User: The target is the chaperone modulator CbpM from an unclassified Bradyrhizobium, possibly just one domain: MEINEFLIHARLDREHLQSWVEAGWLAPSSEGEEWLFAEIDVARAQLIRDLKSDMGVNDEGIAIILDLLDQLYGVRGTLRDIASAIAAQDEPVRRRVLAQIRGAPLKAWSRESMDSERRV

The starting design is an 82-residue minibinder: SEEEELKKIFGEEGLELALDLVQEFYNALFLDSDDEFKLSRKQKIEILSKGIKKYKEFKKENGPKAKAANVFIDAIIAFASS

Predicted complex (target, then binder):
Amino acid sequence: MEINEFLIHARLDREHLQSWVEAGWLAPSSEGEEWLFAEIDVARAQLIRDLKSDMGVNDEGIAIILDLLDQLYGVRGTLRDIASAIAAQDEPVRRRVLAQIRGAPLKAWSRESMDSERRV
Amino acid sequence: SEEEELKKIFGEEGLELALDLVQEFYNALFLDSDDEFKLSRKQKIEILSKGIKKYKEFKKENGPKAKAANVFIDAIIAFASS
């Protein structure tokens, strides 16, 4: 959706939109010099308003919460992509891979990362 | 206290949301069943405070628009390994 439609749906003025994009809180797509907005951008703008107006979170706190959410969704998205790749395999291969995964839980991934952090 | 300093950033309700997000993050990193280990409030505050410290260091080095890819991931992994 274009900017005028977005401002109506997000109940946001241009000054706040400019400020939030400059702060990195919103990251709309661009086509040429124009911003393009998706439904996720409306939801994100509504969340920012709720944090600021309803919950009294200051600007530093908003930036931290948004970054936390972005990292959380990144982790969940990566895990979903791995599961989807496994599901796309042929039946015999998928069954073999799933059997190995059930024997190698997520803690094996965390142990490998922990070993890397402990190394000099 | 660390909790009082966090309340200045988030407010009372905002802090509870941030602590809930820390728990959700912990659960996401450890693909356990619904019986995952629940962090105490004190543990959540420790993770959040360490993550914020790393977040601020990252922003100082890379600018206010830079997105920290692993700051809270690293804080949770460090906590789990201690």
């Amino acid at each position: 959706m274009e900017i005028n439609e977005f401002l109506i749906h997000a109940r946001l003025d241009r000054e706040h939109l400019q400020s939030w994009v400059e702060a990195g809180w919103l990251a709309p797509s661009s086509e040429g010099e124009e911003w393009l907005f998706a439904e996720i951008d409306v939801a994100r703008a509504q969340l920012i308003r709720d944090l600021k107006s309803d919950m009294g979170v200051n600007d530093e706190g908003i930036a931290i919460i948004l970054d936390l959410l972005d990292q959380l969704y990144g982790v969940r998205g990566t895990l979903r992509d791995i599961a989807s790749a496994i599901a796309a395999q042929d039946e015999p291969v998928r069954r073999r891979v799933l059997a190995q995964i059930r024997g190698a839980p997520l803690k094996a991934w965390s142990r490998e990362s922990m070993d890397s952090e402990r190394r000099v | 206290s660390e909790e009082e300093e966090l309340k200045k950033i988030f407010g009372e309700e905002g802090l509870e949301l941030a602590l809930d997000l820390v728990q959700e993050f912990y659960n996401a990193l450890f693909l356990d069943s619904d019986d995952e280990f629940k962090l105490s409030r004190k543990q959540k505050i420790e993770i959040l405070s360490k993550g914020i410290k790393k977040y601020k260091e990252f922003k100082k080095e890379n600018g206010p628009k830079a997105k920290a890819a692993n700051v809270f991931i690293d804080a949770i992994i460090a906590f789990a390994s201690s």

How does it sit?

Expert: Its four helices meet a largely hydrophobic, helical stretch of the target that includes Ile64, Ile65, Leu68, Leu72 and Val75. The binder's backbone hydrogen-bonds to target Asn58 and Gln71, while binder Glu24 and Lys56 form salt bridges with target Arg76 and Glu60, respectively. All structures and binding effects here are computed, not measured.

User: What does p.Ile77Leu do in helix 4?

Expert: Predicted binding stays about the same, so the starting design remains the parent, the best design so far. The pose shifts, but neither isoleucine nor leucine keeps a steady contact with the target, which may explain the indifference.

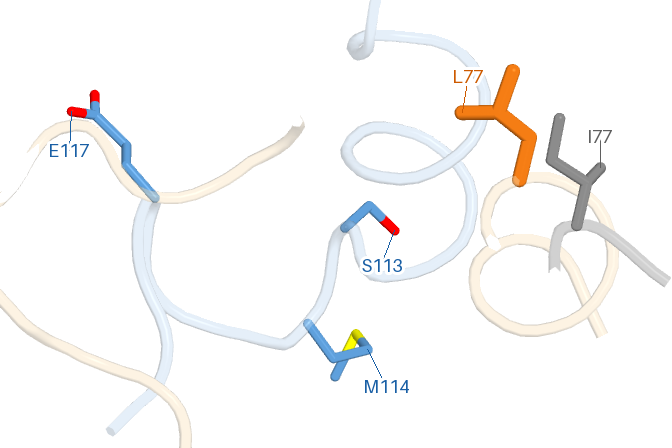
Binder p.Ile77Leu with target Ser113, Met114 and Glu117, showing the old side chain in gray, the new in orange and target residues in blue. Each close-up shows one of several predicted models, with close polar atoms joined by dashes; the text counts only contacts that most of the models share.

User: What about p.Leu48Arg in helix 3 with p.Pro64Arg in a loop?

Expert: The pair is expected to hurt greatly and is dropped. Binder Leu48 only grazes target Leu68, as binder Pro64 does target Ala23, and the variant has no reliable pose. A charge near hydrophobic surface or a loosened loop could be responsible, but this step cannot separate them.

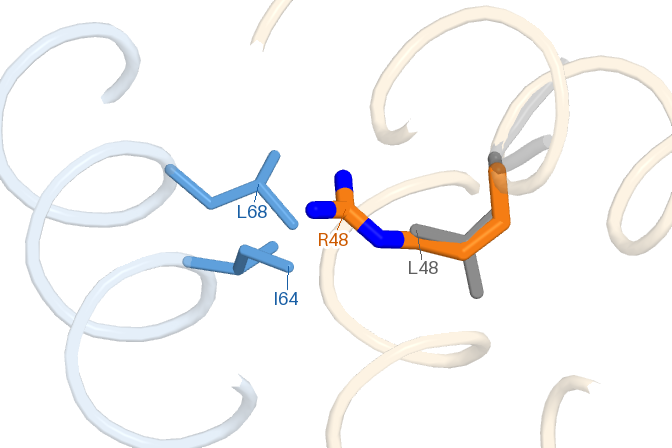
Binder p.Leu48Arg, overlaid on the parent's pose, with target Ile64 and Leu68.

User: How does p.Phe10Ser in helix 1 fare?

Expert: The modelled interaction gets much weaker, so the parent stays. The binder's phenylalanine ring lies against target Gly61, Ile64 and Ile65, whereas the serine variant cannot be placed with confidence. Glycine leaves an opening on a helix surface, and small, polar serine probably cannot fill it or cover the neighbouring isoleucines.

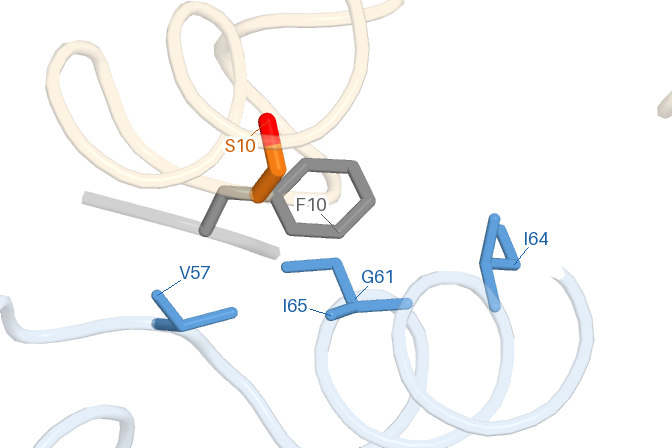
Binder p.Phe10Ser with target Val57, Gly61, Ile64 and Ile65.

User: And p.Ile52Leu in helix 3?

Expert: That variant is less likely to bind, by the model, and is set aside. Binder Ile52 rests against target Ile64, while leucine leaves the pose uncertain. The two side chains are alike in size and hydrophobicity, suggesting that the position of the branch matters here.

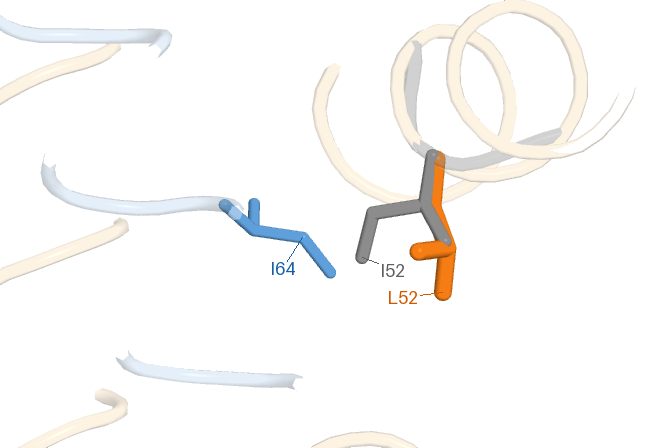
Binder p.Ile52Leu, superimposed on the parent's pose, with target Ile64.

User: Back in helix 1, what happens with p.Phe10Ile?

Expert: It is predicted to diminish binding, so phenylalanine stays. No dependable arrangement replaces the ring's contacts with target Gly61, Ile64 and Ile65. Hydrophobicity alone seems insufficient, perhaps because isoleucine branches close to the backbone and fits this patch poorly.

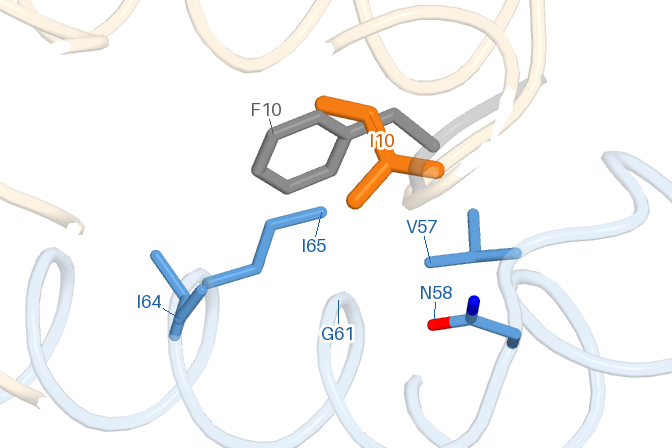
Binder p.Phe10Ile, overlaid on the parent's pose, with target Val57, Asn58, Gly61, Ile64 and Ile65.

User: What about its neighbour, with p.Ile9Val?

Expert: The modelled interaction is essentially unchanged, and the parent is retained. Both residues make a backbone-to-backbone hydrogen bond with target Asn58, a link that needs no particular side chain. Valine also touches target Glu60, without evident benefit.

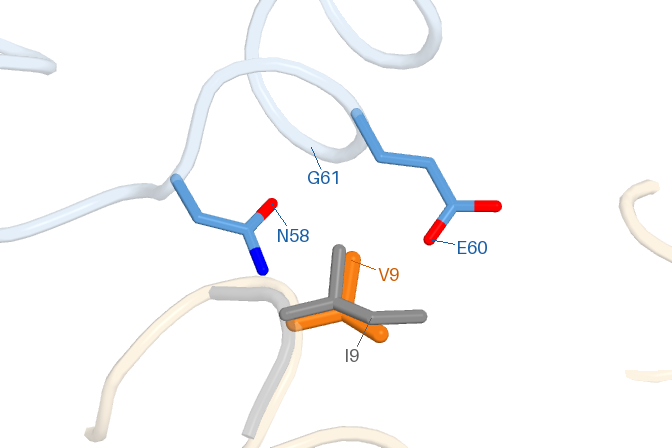
Binder p.Ile9Val with target Asn58, Glu60 and Gly61.

User: Suppose a step combines p.Tyr55Arg in helix 3 with p.Ala69Leu in a loop?

Expert: By the model, that design is far less likely to bind, and neither mutation is kept. Binder Tyr55 lies across target Ala63, Ile64 and Asp67, and binder Ala69 brushes target Gln71. The variant finds no convincing pose. Arginine may replace the ring's flat surface poorly, or leucine may crowd the loop, but neither is tested alone.

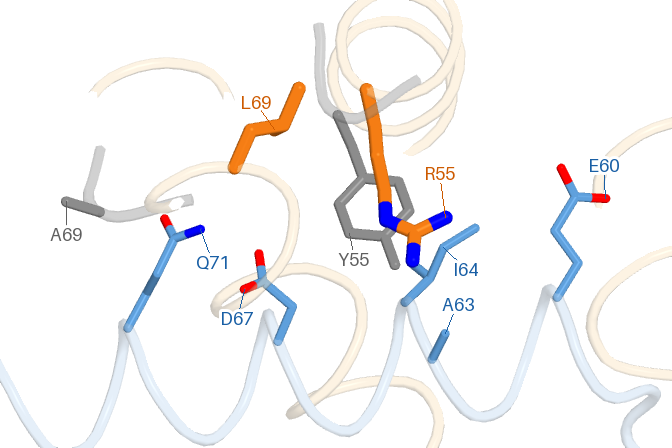
Binder p.Tyr55Arg and p.Ala69Leu, overlaid on the parent's pose, with target Glu60, Ala63, Ile64, Asp67 and Gln71.

User: And p.Phe10Tyr in helix 1 with p.Leu21Phe in helix 2?

Expert: Together they are predicted to diminish binding sharply, so the parent stands. Binder Phe10 covers target Gly61, Ile64 and Ile65, and binder Leu21 meets target Leu69, but the variant's contacts cannot be trusted. Tyrosine might bury an unpaired hydroxyl, and phenylalanine might be too bulky at position 21. Either or both could account for the loss.

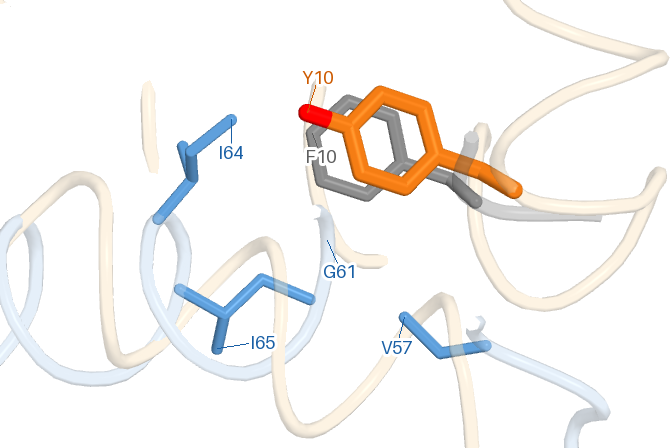
Binder p.Phe10Tyr, superimposed on the parent's pose, with target Val57, Gly61, Ile64 and Ile65.

User: What does p.Leu21Asp do by itself?

Expert: It is expected to hurt badly and is not carried forward. The binder's leucine makes a hydrophobic contact with target Leu69, while aspartate yields no reliable placement. Burying a short, charged side chain against nonpolar surface is costly, which is a plausible cause.

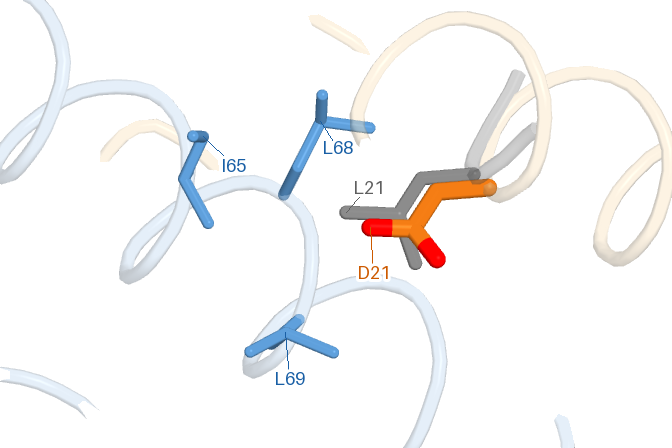
Binder p.Leu21Asp, overlaid on the parent's pose, with target Ile65, Leu68 and Leu69.

User: How about p.Glu13Lys in helix 2 with p.Lys56Arg in helix 3?

Expert: This step is predicted to boost binding greatly, and the double variant becomes the parent. Binder position 13 still leans on target Met55, and position 56 still forms a salt bridge with target Glu60. The pose shifts, with binder Tyr55 leaving target Ala63 and Asp67, and binder Val71 losing its backbone hydrogen bond to target Gln71.

These contacts do not explain the gain. Lysine may suit the acidic target Asp54 nearby better than glutamate does, and arginine may pair better with Glu60, but neither mutation can be credited alone.

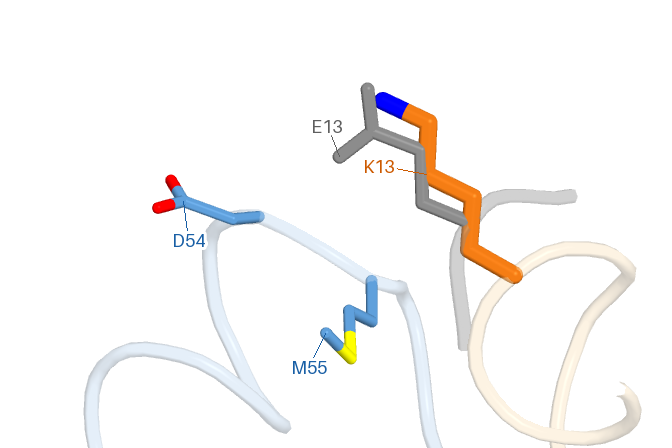
Binder p.Glu13Lys with target Asp54 and Met55.

User: From that parent, what does p.Arg56Met do?

Expert: The modelled interaction gets weaker, so arginine stays. Methionine still touches target Glu60 but cannot form the salt bridge. Although binder Tyr55 gains contact with target Asp67, and binder Phe72 with target Gln71, that packing apparently does not make up for the lost charge pair.

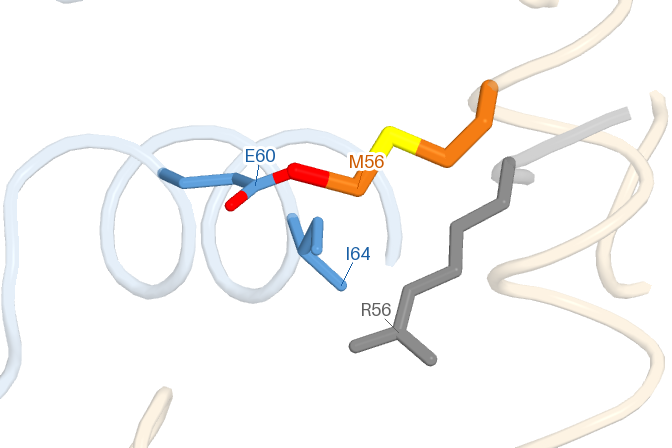
Binder p.Arg56Met with target Glu60 and Ile64.

User: What follows from p.Gly14Met in helix 2?

Expert: The design is much less likely to bind, by the model, and glycine is retained. Binder Gly14 lies just within reach of target Met55, Val57 and Ile65, and with methionine the pose becomes unreliable. Having no side chain probably lets the helix approach closely, so even a light contact may leave little room for bulk.

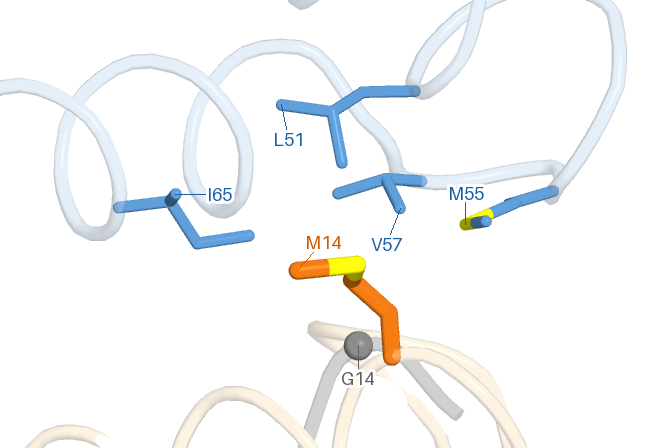
Binder p.Gly14Met with target Leu51, Met55, Val57 and Ile65.

User: And p.Ala69Pro, in the loop before helix 4?

Expert: This mutation is expected to help and joins the parent. Binder Ala69 has a backbone hydrogen bond to target Gln71 at this stage, whereas proline only skims that residue. The contacts therefore do not account for the improvement. Proline restricts the backbone and may hold the loop in a shape that suits the target.

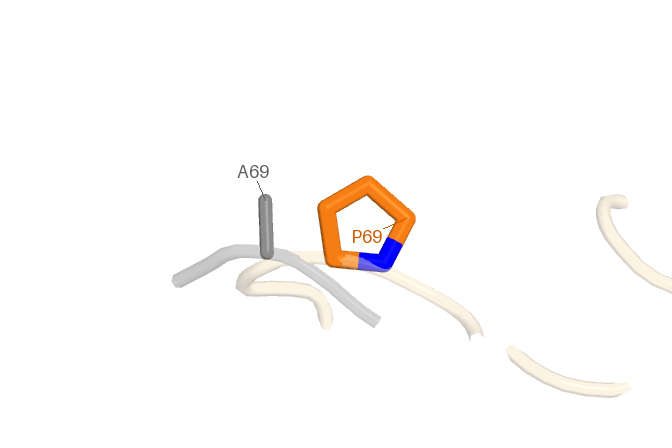
Binder p.Ala69Pro, with no target residue near enough to draw.

User: How does p.Leu29Lys in helix 2 compare?

Expert: It is predicted to diminish binding, so leucine remains. Binder Leu29 sits against target Val75, which lysine hardly contacts. A charged side chain probably covers that nonpolar spot less well, and a contact gained between binder Leu17 and target Met55 does not appear to compensate.

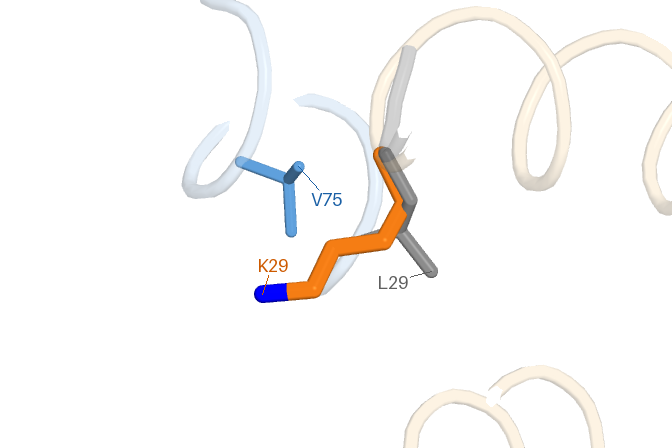
Binder p.Leu29Lys with target Val75, the parent overlaid on the variant's pose.

User: What about p.Phe25Leu in the same helix?

Expert: The modelled interaction gets stronger, making this the new parent. Binder Phe25 contacts target Leu68, Gln71, Leu72 and Val75, while leucine keeps only Gln71 and Leu72. Binder Leu21 also loses its contact with target Leu69. These losses offer no direct explanation, though a smaller hydrophobic side chain may let the helices settle together with less strain.

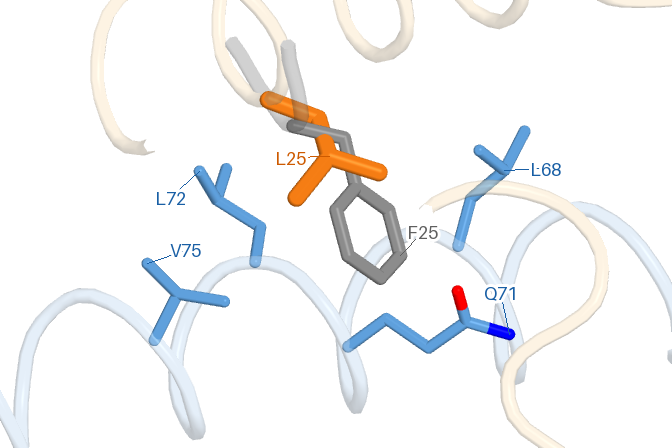
Binder p.Phe25Leu with target Leu68, Gln71, Leu72 and Val75.

User: What does p.Phe10Leu do in helix 1?

Expert: It is expected to make little difference, so the parent keeps phenylalanine. Leucine holds on to target Gly61 and Ile65 but gives up Ile64. Aromaticity thus seems dispensable in this parent. Taken with the earlier serine and isoleucine variants, this suggests a need for a sizeable hydrophobic side chain that branches farther from the backbone.

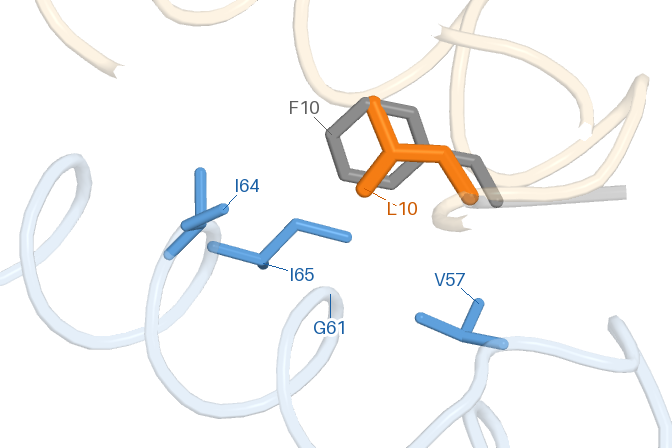
Binder p.Phe10Leu with target Val57, Gly61, Ile64 and Ile65.

User: And p.Ala18Phe in helix 2?

Expert: The modelled interaction gets far weaker, and alanine stays. Binder Ala18 lightly touches target Ile65 and Leu68, while phenylalanine presses against both and Ile64. Binder Leu21 regains target Leu69, but binder Leu17 loses target Ile65 and binder Leu25 loses target Gln71. The ring may act as a wedge, making its own contacts at its neighbours' expense.

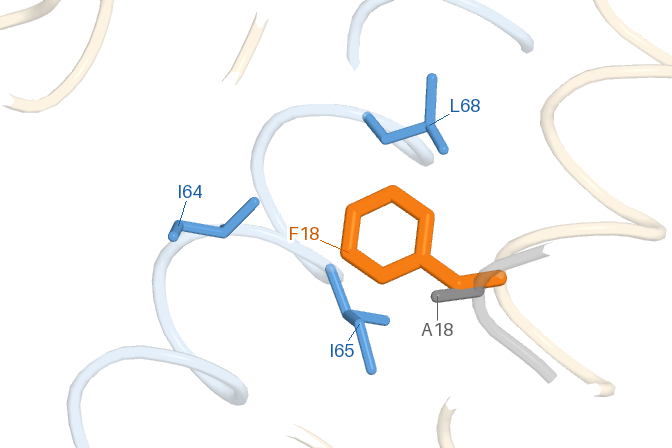
Binder p.Ala18Phe with target Ile64, Ile65 and Leu68.

User: Which design comes out best overall?

Expert: The one carrying p.Glu13Lys, p.Phe25Leu, p.Lys56Arg and p.Ala69Pro. By the model, it is far more likely to bind than the starting design, and its interface is predicted with confidence. Its sequence is: SEEEELKKIFGEKGLELALDLVQELYNALFLDSDDEFKLSRKQKIEILSKGIKKYREFKKENGPKAKAPNVFIDAIIAFASS

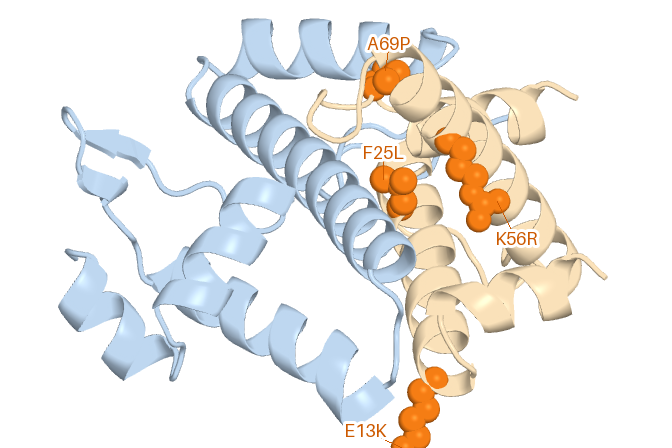
The whole final complex, with the target pale blue, the binder pale orange and side chains that differ from the start as orange spheres.

User: So what does this target want from a binder?

Expert: The predictions favor well-fitted hydrophobic side chains along the target's helical face. Phenylalanine or leucine at binder position 10 covers target Gly61 and Ile65, while binder Ile52, Tyr55 and Phe72 gather around target Ile64. Along helix 2, binder Leu17, Leu21, Leu25 and Leu29 meet target Ile65, Leu68, Leu72 and Val75, respectively, with leucine preferred to phenylalanine at 25.

Polar links frame that surface. Binder Arg56 pairs with target Glu60 and binder Glu24 with target Arg76, while backbone hydrogen bonds join binder Ile9 to target Asn58, and binder Phe72 and Ile73 to target Gln71. Of the salt bridges, only the first is probed by mutation. The predictions also favor binder Pro69 in the loop and Lys13, though the latter's benefit is seen only together with Arg56.

On the binder, they argue against bulk at 14 and 18, aspartate at 21, lysine at 29, serine or isoleucine at 10, leucine at 52 and loss of the positive charge at 56. Overall, they favor a close, uncrowded fit over simply adding contacts.